# Tuning a minibinder against a gamma-glutamylcyclotransferase

The target was a gamma-glutamylcyclotransferase from Ditrysia, the group containing most moths and butterflies, and the sequence used may be just one domain of it.

Target sequence: MKMYEPDTFLYYSYGANLLTSRIHMHNPTAEFLSIARLDNYRLDFITYSKFWGGPTGTLVPTANAHVWGAIWRLHINDMTSLDAQKLVEVKKYYIKYVKVLTPYMGTFLCRAYIQTVNPLPRSDNDVIPIENWPSRTYKKVIILGALEHGLPNYYIEYLKKLKHNGEEAYWRAACLLKRYSENEPCQCRVPGRIPRRPLKLDMNMLRNKKVEKINILKNNIYLQ

The site was mostly a sheet surface, including the target's Thr8 to Leu10, Leu33, Arg73, Tyr97, Lys99 and Thr107 to Leu109, bordered by a helix bearing Ile76 and Met79. The binder was a helical protein of 63 residues.

Starting design: GFGFKDNLQSIKNNLKYFSKRDPKQFKEFLDAAKDKDFLKEIKEESPEAYKKVMKLIKKYEKK

Predicted complex (target, then binder):
Amino acid sequence: MKMYEPDTFLYYSYGANLLTSRIHMHNPTAEFLSIARLDNYRLDFITYSKFWGGPTGTLVPTANAHVWGAIWRLHINDMTSLDAQKLVEVKKYYIKYVKVLTPYMGTFLCRAYIQTVNPLPRSDNDVIPIENWPSRTYKKVIILGALEHGLPNYYIEYLKKLKHNGEEAYWRAACLLKRYSENEPCQCRVPGRIPRRPLKLDMNMLRNKKVEKINILKNNIYLQ
Amino acid sequence: GFGFKDNLQSIKNNLKYFSKRDPKQFKEFLDAAKDKDFLKEIKEESPEAYKKVMKLIKKYEKK
């Protein structure tokens, strides 16, 4: 039986938009289609975000590296909404069409977003410098999206080892986490402002700030 | 459900949408669809899909 599909396009996400509750905040037509691997890029973070309390994700060309992400189908009329979420008009991100490989359905050409001011290629150790560490909330959202769609276990373990800057968007995180765990719409009424402290680079403070026991995933409210 | 039909429809929709509205994105998308490694992958996956993609590319190259 054949159903008519409206005009749509394909979007490849590798960051916070991996999480369904997040992408639906601004793009409610988004439909998850498949996980997919993007070869010869690596995940990195740059350019501070007030909403997230830290740098956000980007892609850096890197031979023999790869990224896992998700393919979404959106109505073509939502393209401007997605571009606005990525601040394309003010050139925070630019658009690139990438070839991505799915496990069972072949190769797809997808719209993706890469930051305009991008980290330079690093040497063979993909060590993310401390000023580029994402917020704790941002890292958690990426991991939750990865778990939701079943990204490969080795990639999820890689994501868990990423460092973070200790900042947390606690009120926005609560909305996203509640929607994920209870499958309820976000009920936040505050205009998206996230309290945060200016980040000061203090190696002693960062070293003494506990490596929080990584029980955040074990203290997972999503299993309630 | 999901499969090459979604890929083909997306390519068609992007070419159609950008050809009338955004010459820069039209060229960028068309160049990405013409990438020889991408087309090689499509041809190996489905010769029928490859023919349909090539037909779309030829249609929009002549604009």

Its first helix ran past the target's Leu10 and Phe108, its second lay over Tyr97 and Leu109, and its third covered Lys99 and Thr107. Each trial made one mutation in the current lead, the best design up to that point. All structures and outcomes here came from prediction, and none was measured in the laboratory.

## Trial 1: glutamate in place of Asn14

Introducing glutamate in place of the binder's Asn14 gave much looser predicted binding. The asparagine, on the first helix, had only grazed the target's Phe9, Met79 and Tyr97. Glutamate packed against Tyr97, hydrogen-bonded to it and formed a salt bridge with the target's Arg111, while the binder's Glu45 lost its packing against Thr107. The new bonds looked attractive, but stripping water from a carboxylate in a partly hydrophobic spot may have cost more than they repaid.

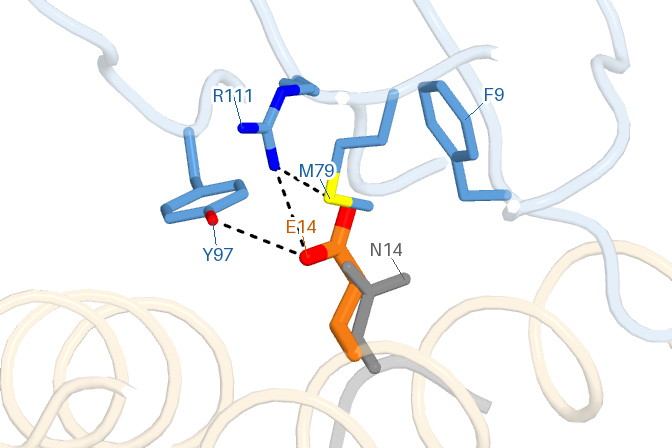
Glutamate (orange) in place of the binder's Asn14 (gray), with the target's Phe9, Met79, Tyr97 and Arg111 in blue. Each close-up shows one of several predicted models, with close polar atoms joined by dashes; the text follows the consensus of the predictions, so the two can differ.

## Trial 2: glycine in place of Ala33

Glycine in place of the binder's Ala33 was predicted to bind more loosely than the current lead. Both residues made only glancing contact with the target's Leu109, so the interface offered little explanation. Glycine is a poor helix former and may have destabilized the second helix.

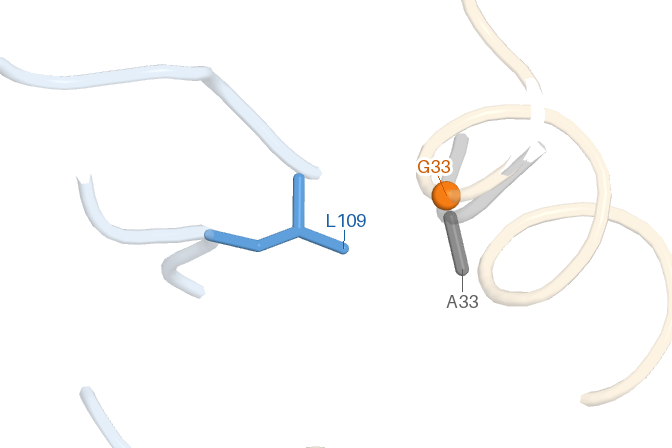
Glycine in place of the binder's Ala33, near the target's Leu109.

## Trial 3: threonine in place of Ser10

With threonine in place of the binder's Ser10, modelled binding deteriorated. The serine, on the first helix, had packed against the target's Leu10 and hydrogen-bonded to its backbone. Threonine kept the packing but lost the bond, and new contacts elsewhere did not compensate. Its extra methyl group probably kept the hydroxyl from lining up with the strand.

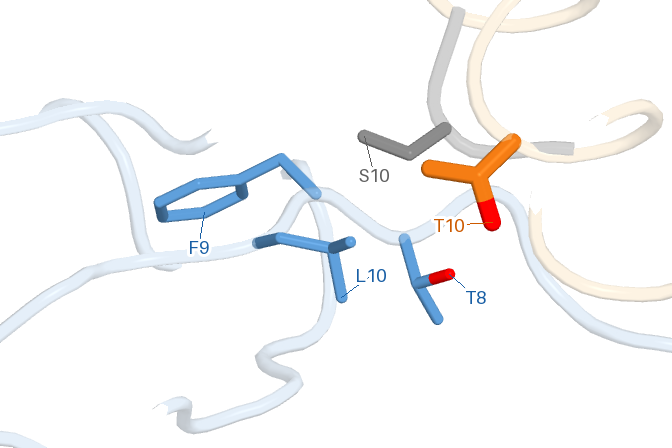
Threonine in place of the binder's Ser10, with the target's Thr8, Phe9 and Leu10.

## Trial 4: arginine in place of Glu41

After arginine went in place of the binder's Glu41, the design showed a gain in predicted affinity. Both side chains packed against the target's Thr107 from the third helix, so the contacts did not account for the gain. A positive charge may have suited the neighbouring acidic residues of the binder's own helix. This variant became the current lead.

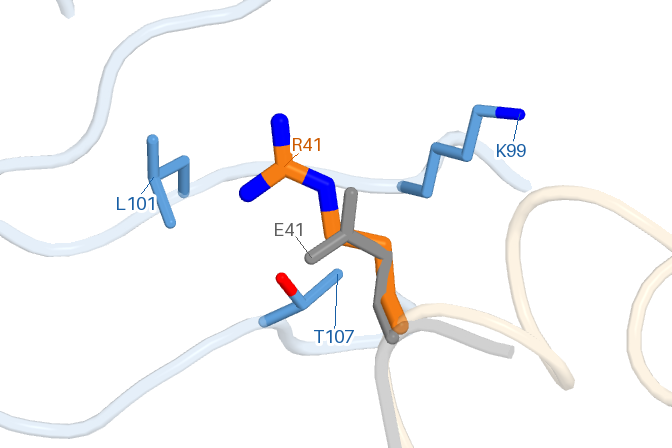
Arginine in place of the binder's Glu41, with the target's Lys99, Leu101 and Thr107.

## Trial 5: serine in place of Asp37

Serine in place of the binder's Asp37 made no difference to computed binding. On the third helix, a salt bridge to the target's Lys99 gave way to a hydrogen bond with the same lysine. The charge pairing was apparently dispensable, and the current lead kept its aspartate.

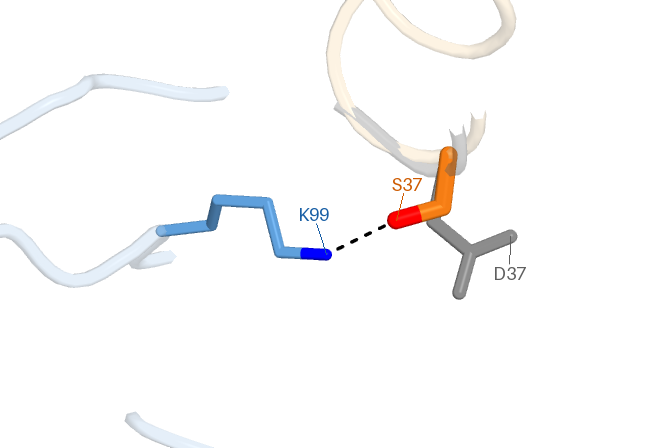
Serine in place of the binder's Asp37, beside the target's Lys99.

## Trial 6: arginine in place of Lys20

Next to the current lead, the variant with arginine in place of the binder's Lys20 was expected to bind equally well. Neither residue made lasting contact with the target from this loop, and the charge was conserved. Lysine stayed.

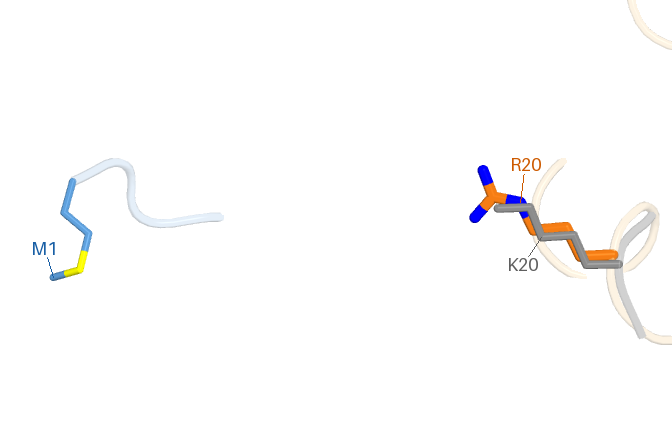
Arginine in place of the binder's Lys20, shown with the target's Met1.

## Trial 7: phenylalanine in place of Tyr17

Putting phenylalanine in place of the binder's Tyr17 left predicted binding steady. Either ring packed against the target's Ile76 from the first helix, suggesting that the hydroxyl added little on this hydrophobic patch. The mutation was not carried forward.

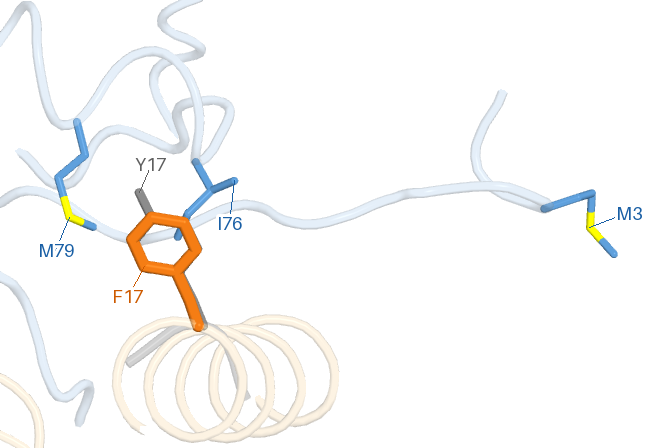
Phenylalanine in place of the binder's Tyr17, with the target's Met3, Ile76 and Met79.

## Trial 8: tyrosine in place of Phe29

Tyrosine in place of the binder's Phe29 was indistinguishable from the current lead in the predictions. This second-helix position rested on the target's Tyr97 and Leu109 before and after. The added hydroxyl seemed to fit without finding a partner, and phenylalanine was retained.

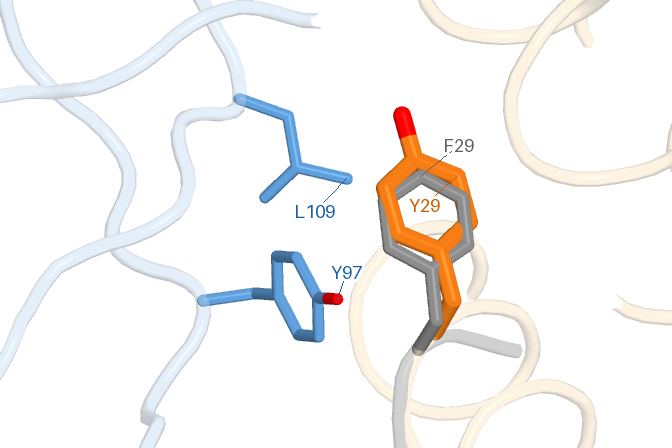
Tyrosine in place of the binder's Phe29, against the target's Tyr97 and Leu109.

## Trial 9: leucine in place of Ala32

With leucine in place of the binder's Ala32, modelled binding deteriorated sharply. Alanine had sat against the target's Leu109, and leucine reached Tyr97, Val98 and Lys99 as well. The rest of the interface shifted: the binder's Asn14 took up a hydrogen bond to Tyr97 while Gln25 lost its own, and Glu45 stopped packing against Thr107. The larger side chain probably wedged the second helix out of position, so touching more of the target did not mean fitting it better.

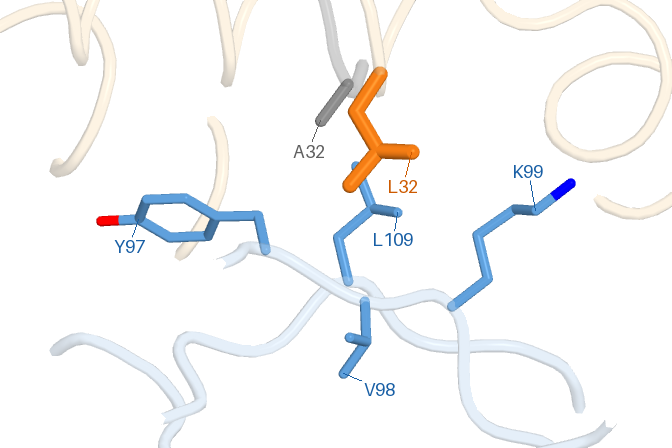
Leucine in place of the binder's Ala32, with the target's Tyr97, Val98, Lys99 and Leu109.

## Trial 10: valine in place of Glu45

After valine went in place of the binder's Glu45, predicted affinity was level with the current lead. From the third helix, glutamate had packed against the target's Gly106 and Thr107 and hydrogen-bonded to the threonine's side chain and backbone. Valine merely brushed Gly106, although the binder's Asp35 gained packing against Lys99. The lost bonds may have been worth little more than bonds to water. Glutamate stayed.

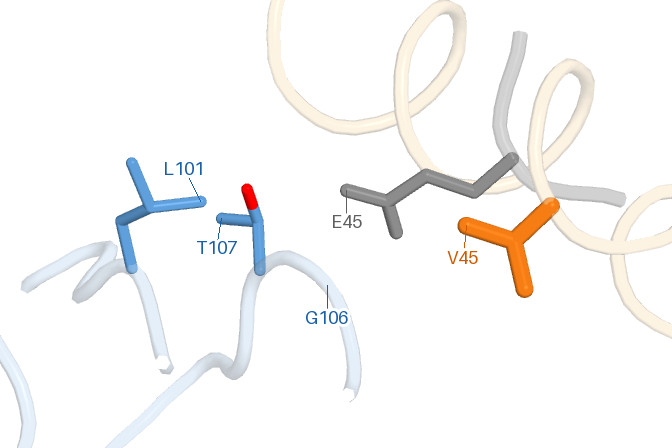
Valine in place of the binder's Glu45, with the target's Leu101, Gly106 and Thr107.

## Trial 11: tyrosine in place of Asn14

Tyrosine in place of the binder's Asn14 brought no change in computed binding. Where asparagine had made light contact, the ring packed against the target's Phe9, Met79, Tyr97 and Arg111, and the residue hydrogen-bonded to the Leu10 backbone. Why this earned nothing was unclear, but it suggested that glutamate's problem had been charge rather than size. Asparagine remained.

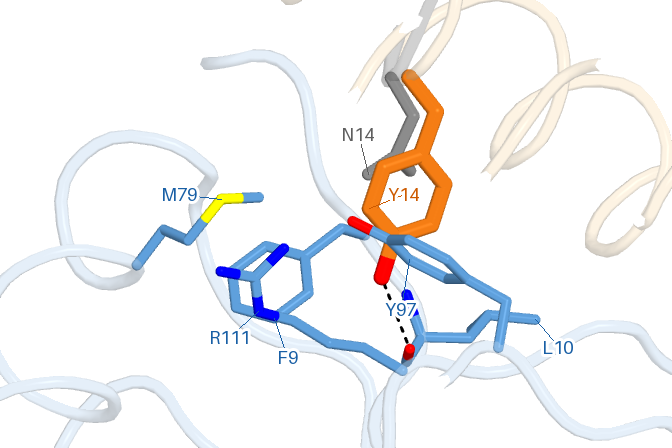
Tyrosine in place of the binder's Asn14, among the target's Phe9, Leu10, Met79, Tyr97 and Arg111.

## Trial 12: methionine in place of Phe38

Next to the current lead, the variant with methionine in place of the binder's Phe38 was expected to bind far worse. The ring had spanned the target's Lys99, Thr107 and Leu109 from the third helix. Methionine lost Thr107, and so did the packing of the binder's Glu45, though the valine trial suggested that the latter alone was tolerable. A slender, flexible chain probably could not cover the sheet as a broad, rigid ring had.

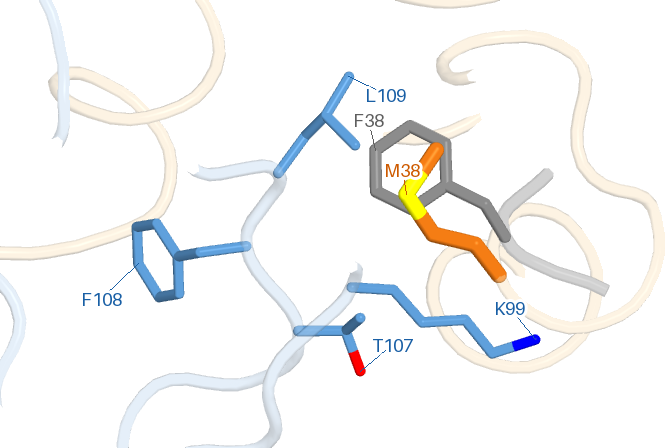
Methionine in place of the binder's Phe38, with the target's Lys99, Thr107, Phe108 and Leu109.

## Trial 13: alanine in place of Asp6

Introducing alanine in place of the binder's Asp6 gave tighter predicted binding. The aspartate had formed a salt bridge with the target's Arg73, whereas alanine only skimmed Leu10, Leu33, Arg73 and Phe108. Removing a charge from these largely hydrophobic surroundings may have outweighed the lost bridge, and alanine could also have steadied the first helix. The mutation joined Arg41 in the current lead.

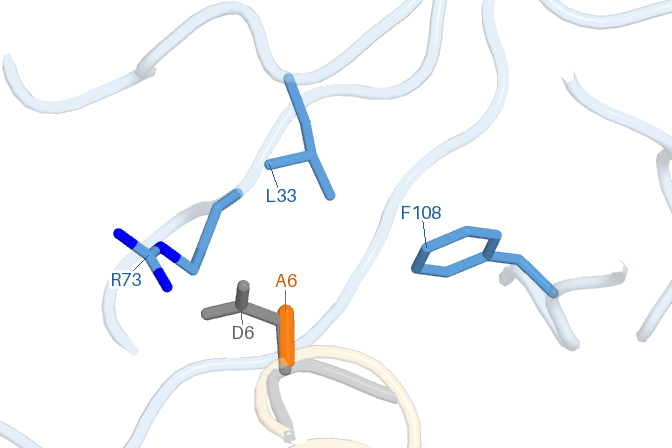
Alanine in place of the binder's Asp6, with the target's Leu33, Arg73 and Phe108.

## Trial 14: glutamine in place of Asn7

Glutamine in place of the binder's Asn7 was predicted to bind more tightly than the current lead. Both amides hydrogen-bonded to the backbone of the target's Thr107 and Leu109 and packed against Phe108, so no new contact explained the gain. The longer side chain may have reached the strand with better geometry, and glutamine also suits a helix better. It was carried forward.

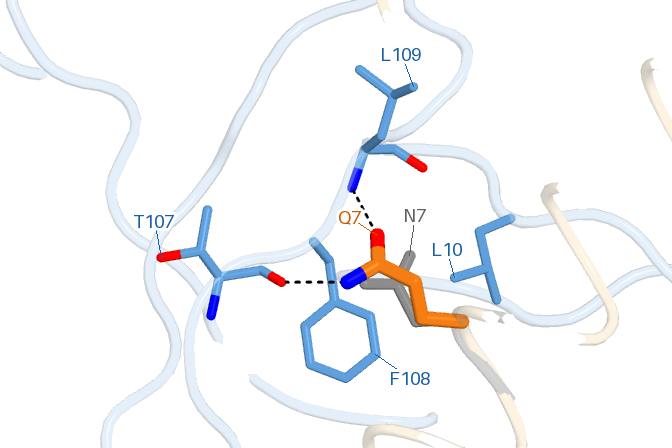
Glutamine in place of the binder's Asn7, with the target's Leu10, Thr107, Phe108 and Leu109.

## Trial 15: asparagine in place of Gln9

With asparagine in place of the binder's Gln9, modelled binding held steady. Glutamine had grazed the target's Thr8 and Arg73 from the first helix, and the shorter amide grazed only Thr8. Such marginal contact apparently mattered little, and glutamine stayed.

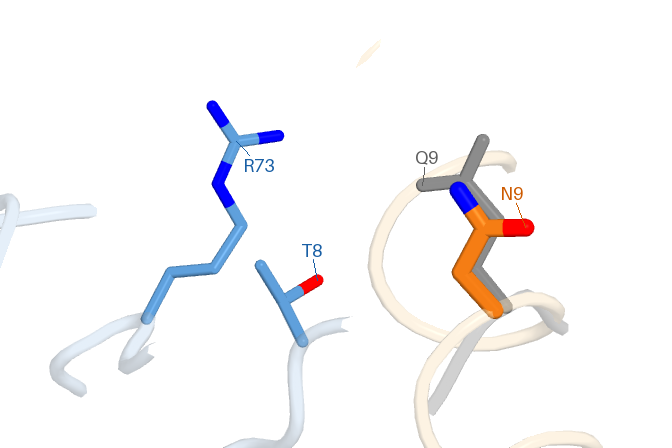
Asparagine in place of the binder's Gln9, near the target's Thr8 and Arg73.

## Trial 16: glutamate in place of Asp37

After glutamate went in place of the binder's Asp37, predicted affinity matched the current lead. The salt bridge to the target's Lys99 disappeared, as did packing of the binder's Tyr17 against Met79 and Gln25 against Ile95. As with serine, the bridge seemed to contribute little, and the mutation was not kept.

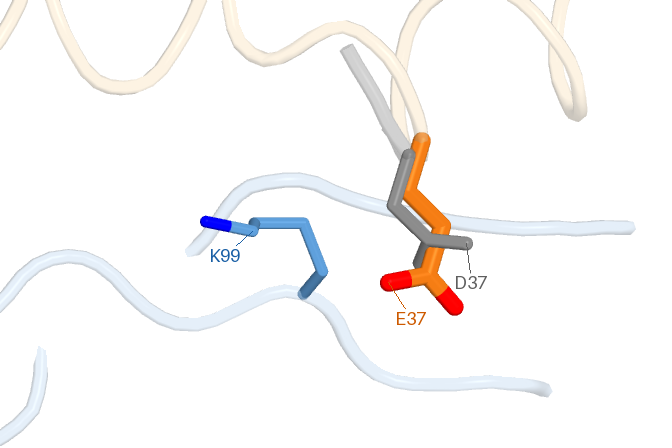
Glutamate in place of the binder's Asp37, shown with the target's Lys99.

## The resulting design

The best design carried alanine in place of Asp6, glutamine in place of Asn7 and arginine in place of Glu41. It was predicted to bind far better than the starting design, with a confidently modelled interface.

Final design: GFGFKAQLQSIKNNLKYFSKRDPKQFKEFLDAAKDKDFLKRIKEESPEAYKKVMKLIKKYEKK

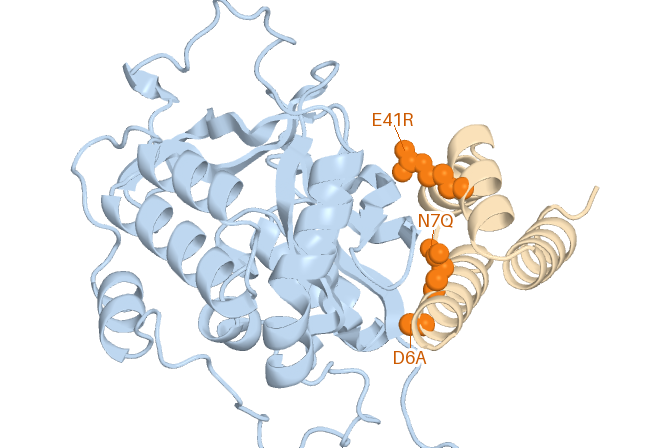
The final complex, with the target in pale blue, the binder in pale orange and the side chains that differ from the start as orange spheres.

## What this target wants from a binder

The predictions favored neutral polar groups able to reach the target's strand backbone: the binder's Gln7 against Thr107 and Leu109, and Ser10 against Leu10. Over the sheet they favored Phe38 and a small residue at binder position 32. Either phenylalanine or tyrosine served at position 29, over the target's Tyr97 and Leu109, and at position 17, against Ile76. Alanine was preferred at binder positions 6 and 33 and arginine at 41, while 9, 20, 37 and 45 tolerated the changes tried.

The models disfavored acidic residues at binder positions 6 and 14, even when they paired with a target arginine, along with threonine at 10, leucine at 32, glycine at 33 and methionine at 38. Overall, they appeared to reward a close fit and well-placed backbone hydrogen bonds more than salt bridges or added bulk.